Engineer: The target is a response regulator from Rhodobacterales.

Target sequence: MKDRAVLCLDDEVLVAIDMADMLSENGFSDVSTAFTLRSAAELLERKEIGLAILDVNLGHGETSFEIARRVEEAGGTVVFASGYGAAQLPEEFRGNTILSKPIHERALTAALDRLE

Starting nanobody, numbered sequentially along the chain: QVQLQESGGGLVQAGGSLRLSCAVSGSIFSSSTMDWYRQAPGKQRELVASLNPGGSTYYADSVKGRFTITRDNAKNTVYLQMNSLKPEDTAVYYCHALYAYQDTPGLLSHYWGQGTQVTVSS

Predicted structure:
């Protein structure tokens, strides 16, 4: 699992970088950061993502749900990050893990352990 | 698929030398910033040396003058020459590549090797 590519998507640059650092420290060997829907979509054209950590709200009324759909349709796993609870998620993502920002390493590790 | 493979680690006496190698599969090597990190037991991973595609280098203060990072683009390999080794250099050393996608500003990929153990005995 940890050889599979990971996408961290958050419009807040430092948040995406911090998440990527935590994933690298957890043994993921291929971790990408994207800050916009466009750059995330471009990454999906270039590699298969096995795990995506996606901020729900990307600013300017945009959400990460289309990226989430594409990752799951390709067989990957999606974890959402949000300052708000699961009430933000469409019904299709009701069962997905959601982590409350700010995400600390213990919360990330616990979520990753449950996903295996 | 991009993969990084370290080699050259081992046991060495204080004052000795080692050269680590990291071979990179895939086409991203010549455009990537190549780094060496290390992690001692119970400590956070730290950046040791970095070499950008343009040839600029960085070294942690603890290794300046003793360690040298170089790359060979023809072999897709980055090296860390470690001289005058001290017991405090004992750690797992990780190769890291940072690839910035030229046509997609803000998109970055981080690639990590599995690590190679360096043990410096007194």
């Amino acid at each position: 699992m940890k050889d599979r590519a990971v996408l961290c998507l958050d419009d807040e640059v430092l948040v995406a970088i911090d998440m990527a650092d935590m994933l690298s420290e957890n043994g993921f060997s291929d971790v990408s950061t994207a800050f916009t829907l466009r750059s995330a979509a471009e990454l999906l054209e270039r590699k298969e993502i096995g795990l995506a950590i996606l901020d729900v709200n990307l600013g300017h009324g945009e959400t990460s749900f289309e990226i989430a759909r594409r990752v799951e349709e390709a067989g990957g796993t999606v974890v959402f990050a949000s300052g708000y609870g699961a009430a933000q998620l469409p019904e299709e993502f009701r069962g997905n893990t959601i982590l409350s920002k700010p995400i600390h390493e213990r919360a990330l590790t616990a979520a990753l352990d449950r996903l295996e | 698929q991009v993969q990084l493979q370290e080699s050259g680690g081992g046991l060495v006496q204080a004052g000795g030398s080692l050269r680590l190698s990291c071979a990179v599969s895939g086409s991203i090597f010549s455009s990537s910033t190549m780094d060496w990190y290390r992690q001692a037991p119970g400590k956070q991973r730290e950046l040791v040396a970095s070499l950008n595609p343009g040839g600029s280098t960085y070294y942690a203060d603890s290794v300046k003058g003793r360690f040298t990072i170089t790359r060979d683009n023809a072999k897709n390999t980055v090296y860390l020459q470690m001289n005058s080794l001290k017991p405090e250099d004992t750690a797992v050393y990780y190769c890291h590549a940072l690839y910035a996608y030229q046509d997609t500003p803000g998109l970055l990929s981080h690639y990590w090797g599995q690590g190679t153990q360096v043990t410096v005995s007194s």

Analyst: All structures and binding effects discussed here come from prediction, and none from measurement.

Engineer: In the binder's CDR3 loop, L107 rests against the target's A34 and L43. Describe the change in predicted affinity resulting from L107V.

Analyst: Predicted affinity falls, so the starting design remains the current lead. The variant has no reliably modelled pose from which to read new contacts. Valine is shorter than leucine and branches next to the backbone, so it probably fits this hydrophobic patch less well.

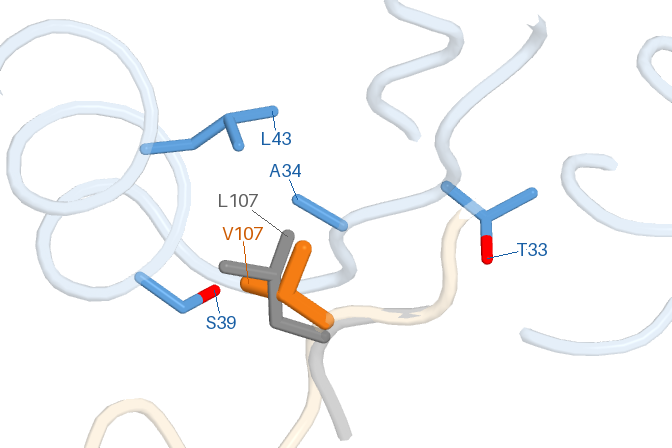
L107V beside target T33, A34, S39 and L43, with the old side chain gray, the new one orange and target residues blue. Each close-up shows one of several predicted models, with close polar atoms joined by dashes; a bond that most other predictions lack is treated as absent in the text.

Engineer: Binder S109, also in CDR3, hydrogen-bonds to the target's S32 and K47. How's binding affected by S109V?

Analyst: Very negatively, the predictions say, and serine stays. Where this variant would sit on the target is uncertain. Valine has no hydroxyl, so it likely gives up those hydrogen bonds while pushing nonpolar bulk against polar side chains.

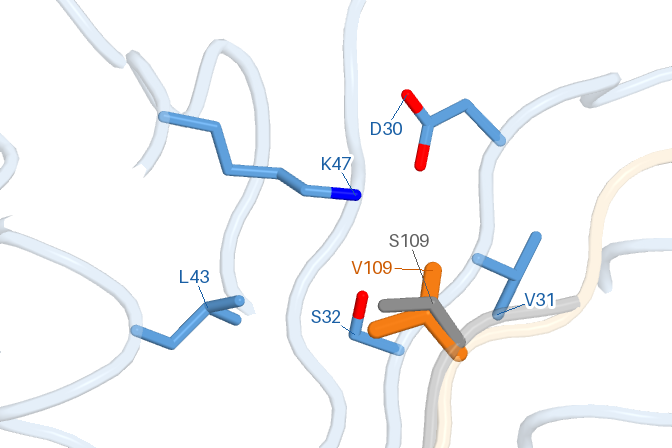
S109V overlaid on the earlier design's pose, near target S32 and K47.

Engineer: Is S109E, which puts a carboxylate in place of that hydroxyl bonded to target S32 and K47, tolerated without loss of affinity?

Analyst: No, a great deal of predicted affinity is lost, and the current lead stands. No trustworthy complex emerges. Glutamate could in principle pair with the target's lysine, but it may be too long for a space that suits serine.

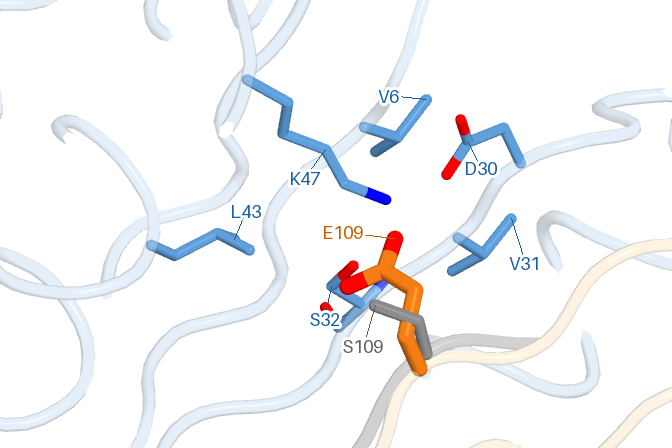
S109E superimposed on the earlier design's pose, with target D30, S32 and K47.

Engineer: The backbone of CDR3 residue L108 hydrogen-bonds to the backbone of T33, on a target strand. Describe what L108Y does to predicted affinity.

Analyst: Predicted affinity rises, and this variant becomes the current lead. Y108 keeps the backbone bond and also lies against the target's F35. Contact between the aromatic rings may contribute, although this comparison alone doesn't show that the position needs a ring.

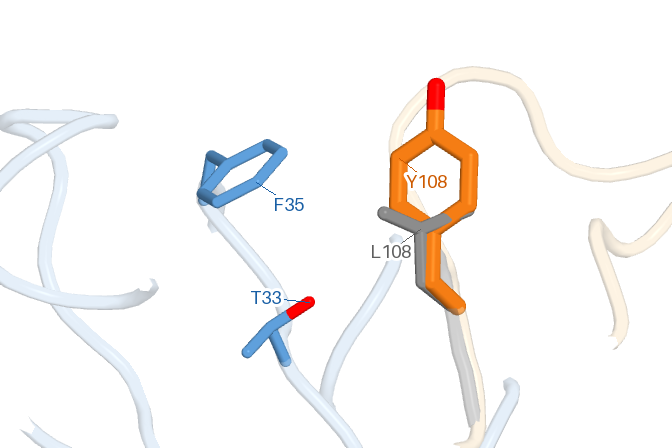
L108Y next to target T33 and F35.

Engineer: G106 in CDR3 only grazes the target's T33, A34 and F35. With Y108 in place, how's binding affected by G106P?

Analyst: Predicted binding suffers badly, so glycine is kept. The variant can't be placed with confidence. Glycine can adopt backbone angles that proline's ring forbids, and the loop may need that freedom to present its neighboring residues to the target.

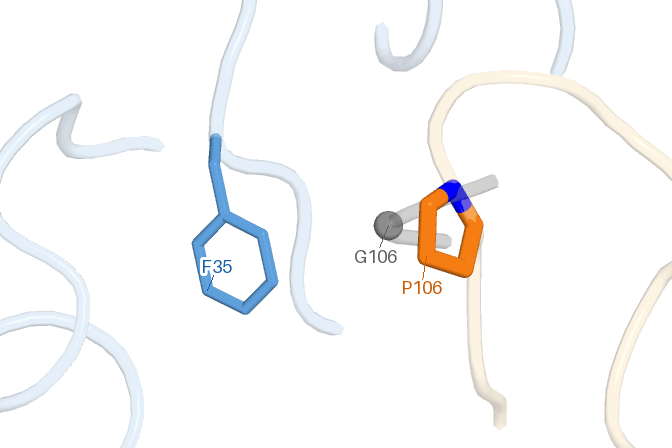
G106P beside target F35.

Engineer: Back to binder L107 and its contact with target A34 and L43. Is L107I tolerated without loss of affinity?

Analyst: No, modelled affinity drops sharply, and leucine stays. I107 touches the target's S39 and L43 but no longer packs against A34. Isoleucine matches leucine in size, which points to shape as the problem. Like valine, it branches at the beta carbon, and that seems to suit this patch poorly.

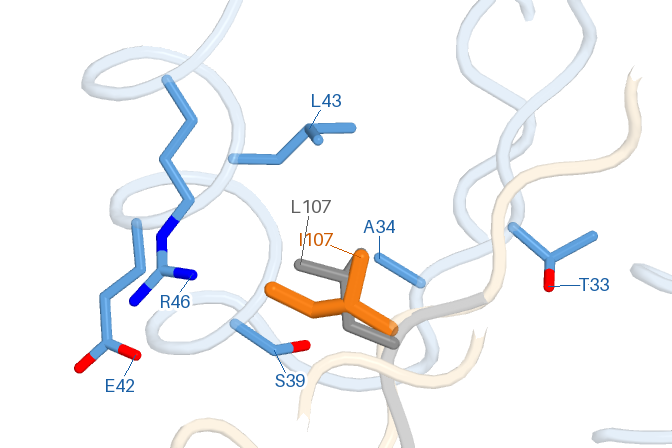
L107I among target residues including A34, S39 and L43.

Engineer: S109L puts leucine where the binder's serine bonds to target S32 and K47. Describe the resulting change in predicted affinity.

Analyst: It falls steeply, and the mutation is set aside. There is no dependable pose to inspect. Valine, glutamate and leucine are all larger than serine and all lack its hydroxyl, so crowding, lost hydrogen bonds or both could explain their shared result.

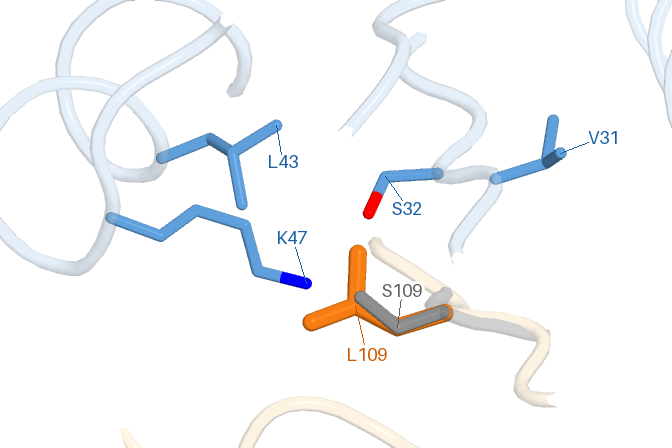
S109L laid onto the earlier design's pose, with target V31, S32, L43 and K47.

Engineer: The current lead's Y108 has its backbone bonded to target T33 and its ring against F35. How's binding affected by Y108A?

Analyst: Positively, according to the prediction, and A108 replaces tyrosine in the current lead. The backbone bond to T33 persists, while the packing against F35 disappears. The ring therefore appears dispensable. The contacts don't explain why alanine outdoes tyrosine when tyrosine outdoes leucine.

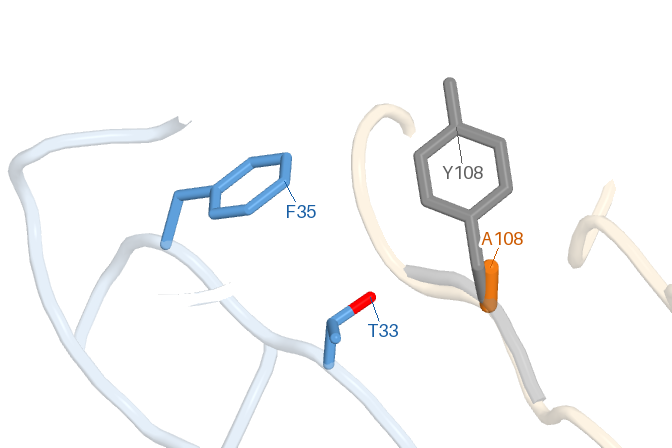
Y108A alongside target T33 and F35.

Engineer: H110 in CDR3 makes a main-chain hydrogen bond with V31 on the same target strand. Is H110Y tolerated without loss of affinity?

Analyst: Yes, with predicted affinity about unchanged, so the current lead keeps histidine. Y110 preserves the bond to V31 and adds contact with the target's T33, to no evident benefit. This suggests that the position contributes mostly through its backbone, which either residue can supply.

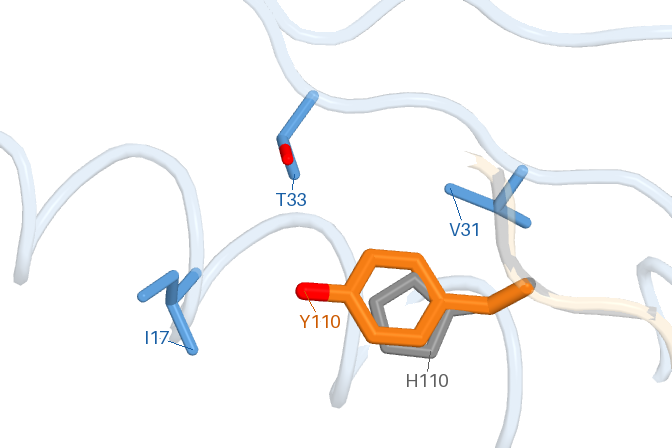
H110Y near target I17, V31 and T33.

Engineer: CDR3 residue T104 sits against S39 and E42 on a target helix. Describe the change in predicted affinity from T104V.

Analyst: Predicted affinity goes up, and V104 joins A108 in the current lead. Valine touches the same S39 and E42. It has nearly threonine's shape, with a methyl in place of the hydroxyl, so it may preserve the fit while avoiding the cost of stripping water from a polar group.

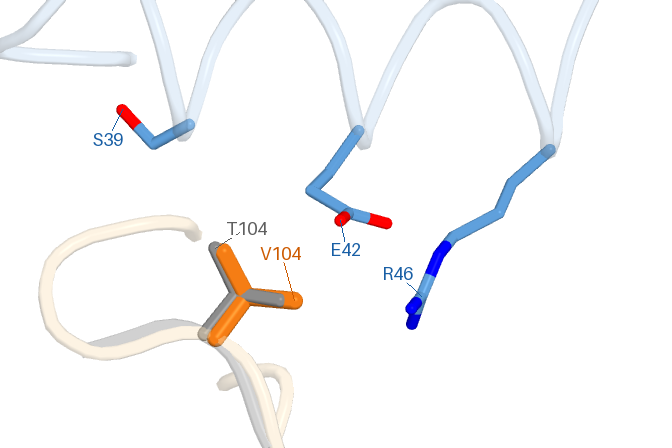
T104V with target S39, E42 and R46.

Engineer: Y101, earlier in CDR3, lies against R46 on that target helix. How's binding affected by Y101N?

Analyst: It is predicted to be much weaker, and tyrosine is retained. The modelled arrangement is too uncertain to assign contacts. An aromatic ring offers arginine a broad, flat surface, which the small polar side chain of asparagine probably can't replace.

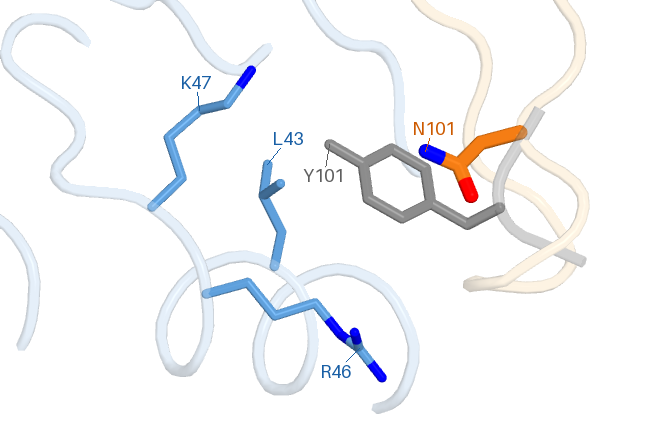
Y101N beside target L43, R46 and K47.

Engineer: Binder A108 holds target T33 through a backbone hydrogen bond. Is A108P tolerated without loss of affinity?

Analyst: No, the computed loss is large, so alanine remains. No convincing bound pose is found. Proline lacks the backbone amide hydrogen and restricts the chain's shape, so it likely disrupts the pairing with the target strand that leucine, tyrosine and alanine all allow.

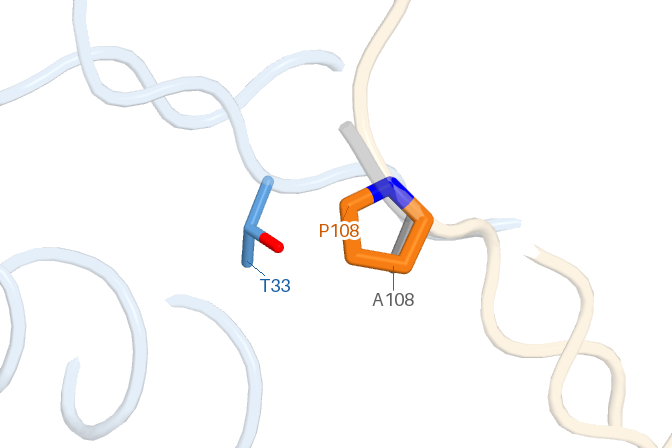
A108P overlaid on the earlier design's pose, next to target T33.

Engineer: In the current lead, CDR3 residue D103 forms a salt bridge with target R46. Describe how predicted affinity changes with D103E.

Analyst: Predicted affinity declines, and aspartate stays. E103 only brushes R46, and the salt bridge is gone. The charge is the same, so the likely cause is the extra methylene, which may carry the carboxylate out of position for pairing with the arginine.

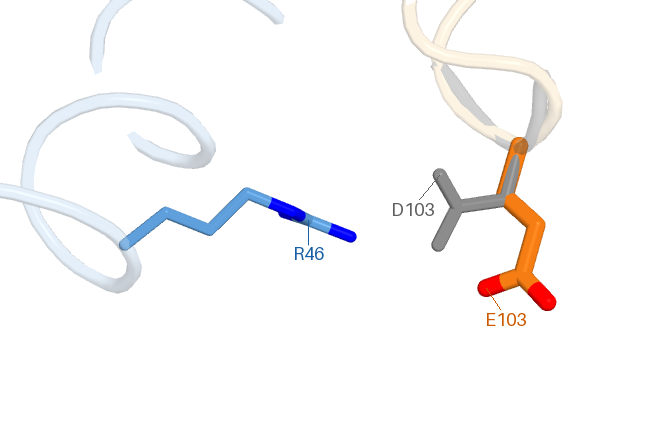
D103E and target R46.

Engineer: Y101W exchanges the binder's tyrosine, which leans on target R46, for a larger aromatic residue. How's binding affected?

Analyst: Negatively, in the prediction, so the current lead is unchanged. W101 still rests against R46, and the setback is smaller than with asparagine. That fits a preference for a ring here. The contacts don't show why tyrosine does better, though tryptophan's bulk or its lack of a hydroxyl could matter.

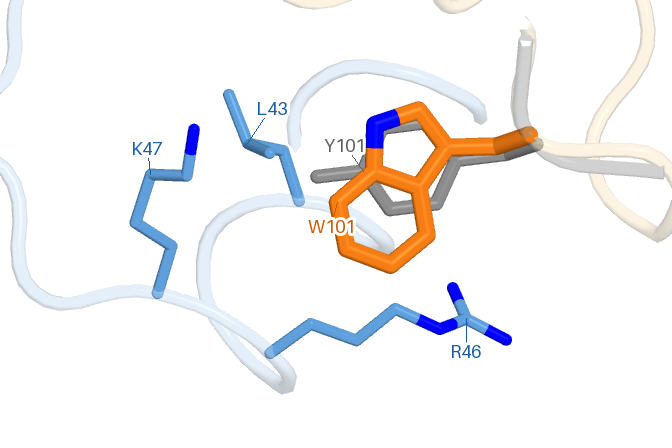
Y101W near target L43, R46 and K47.

Engineer: Is Y101Q, replacing that same ring against target R46 with glutamine, tolerated without loss of affinity?

Analyst: No, expected affinity is far lower, and Y101 is kept. This variant's placement is unresolved. Glutamine reaches farther than asparagine, yet both amides fare badly, which suggests that extra reach can't stand in for an aromatic face.

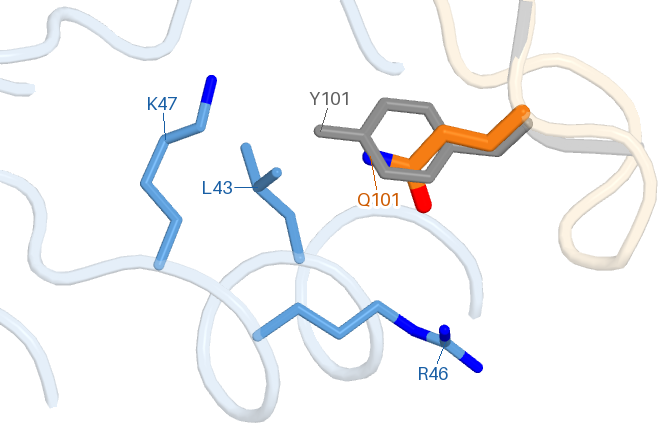
Y101Q with target L43, R46 and K47.

Engineer: At the end of CDR3, Y111 presses against the target's D30 and hydrogen-bonds to its K47. Describe the change in predicted affinity resulting from Y111N.

Analyst: Predicted affinity falls a long way, so the mutation isn't carried forward. N111 forms a hydrogen bond to D30, but loses the packing there and the bond to K47. Asparagine is probably too short to span both target residues, and its new bond apparently doesn't compensate.

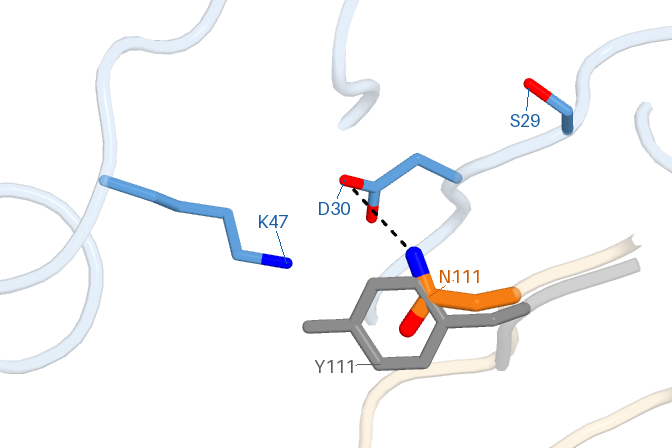
Y111N beside target S29, D30 and K47.

Engineer: And how's binding affected by Y111K, at that same binder tyrosine contacting target D30 and K47?

Analyst: The predicted effect is strongly negative, and tyrosine stays. The pose is too doubtful to say what lysine touches. It might be attracted to D30, but it lacks the ring and would bring a positive charge near the target's K47, where tyrosine offers a hydrogen-bonding partner.

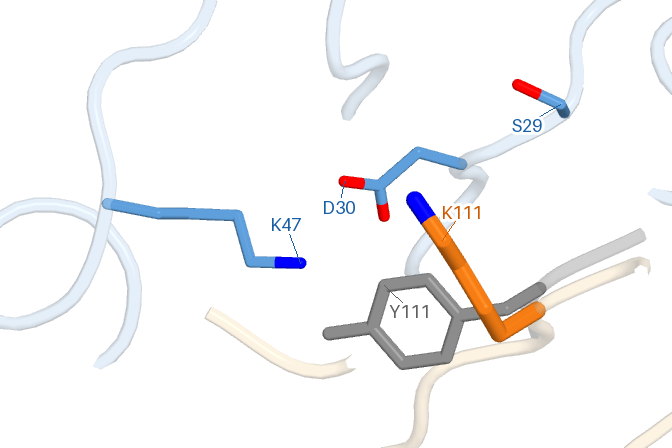
Y111K next to target S29, D30 and K47.

Engineer: Which design comes out best overall?

Analyst: The one carrying T104V+L108A, with alanine reached by way of tyrosine. It is predicted to bind far better than the starting nanobody, and its interface is modelled with confidence.

Final sequence: QVQLQESGGGLVQAGGSLRLSCAVSGSIFSSSTMDWYRQAPGKQRELVASLNPGGSTYYADSVKGRFTITRDNAKNTVYLQMNSLKPEDTAVYYCHALYAYQDVPGLASHYWGQGTQVTVSS

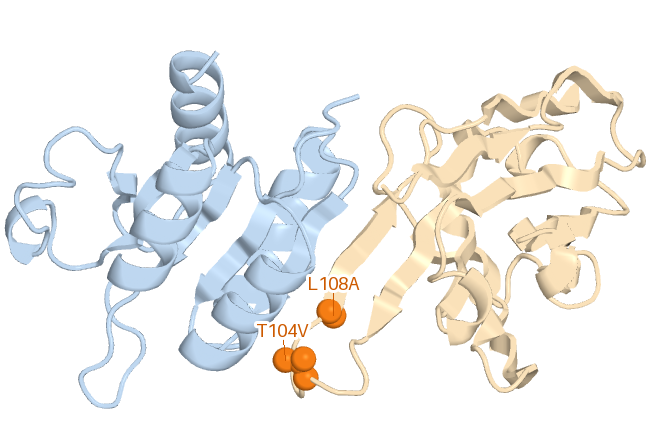
The whole final complex, with the target pale blue, the binder pale orange and the side chains changed by T104V+L108A as orange spheres.

Engineer: What does this target want from a binder, then?

Analyst: The predictions favor a CDR3 that pairs with the target's strand while covering the neighboring helix. Along the strand, binder positions 108 and 110 bond through their backbones to target T33 and V31. Alanine is the best residue tried at 108, and histidine and tyrosine do about equally well at 110. The binder's framework residue W112 extends the backbone pairing to target S29 and also bonds to and packs against S24, though no variant tests its importance.

On the helix, the favored binder side chains are tyrosine at 101 and aspartate at 103, both engaging target R46, and valine at 104 against target S39 and E42. Leucine at 107 lies between strand and helix, touching target A34, S39 and L43. Around target K47, the predictions prefer the small hydroxyl-bearing serine at 109, which also bonds to target S32, and tyrosine at 111, which also covers target D30.

They argue against proline at binder positions 106 and 108, beta-branched residues at 107, bulkier replacements at 109, and giving up the ring at 101 or 111. Even the conservative L107I, D103E and Y101W lower predicted affinity, so side-chain shape and length appear to matter here alongside chemical class.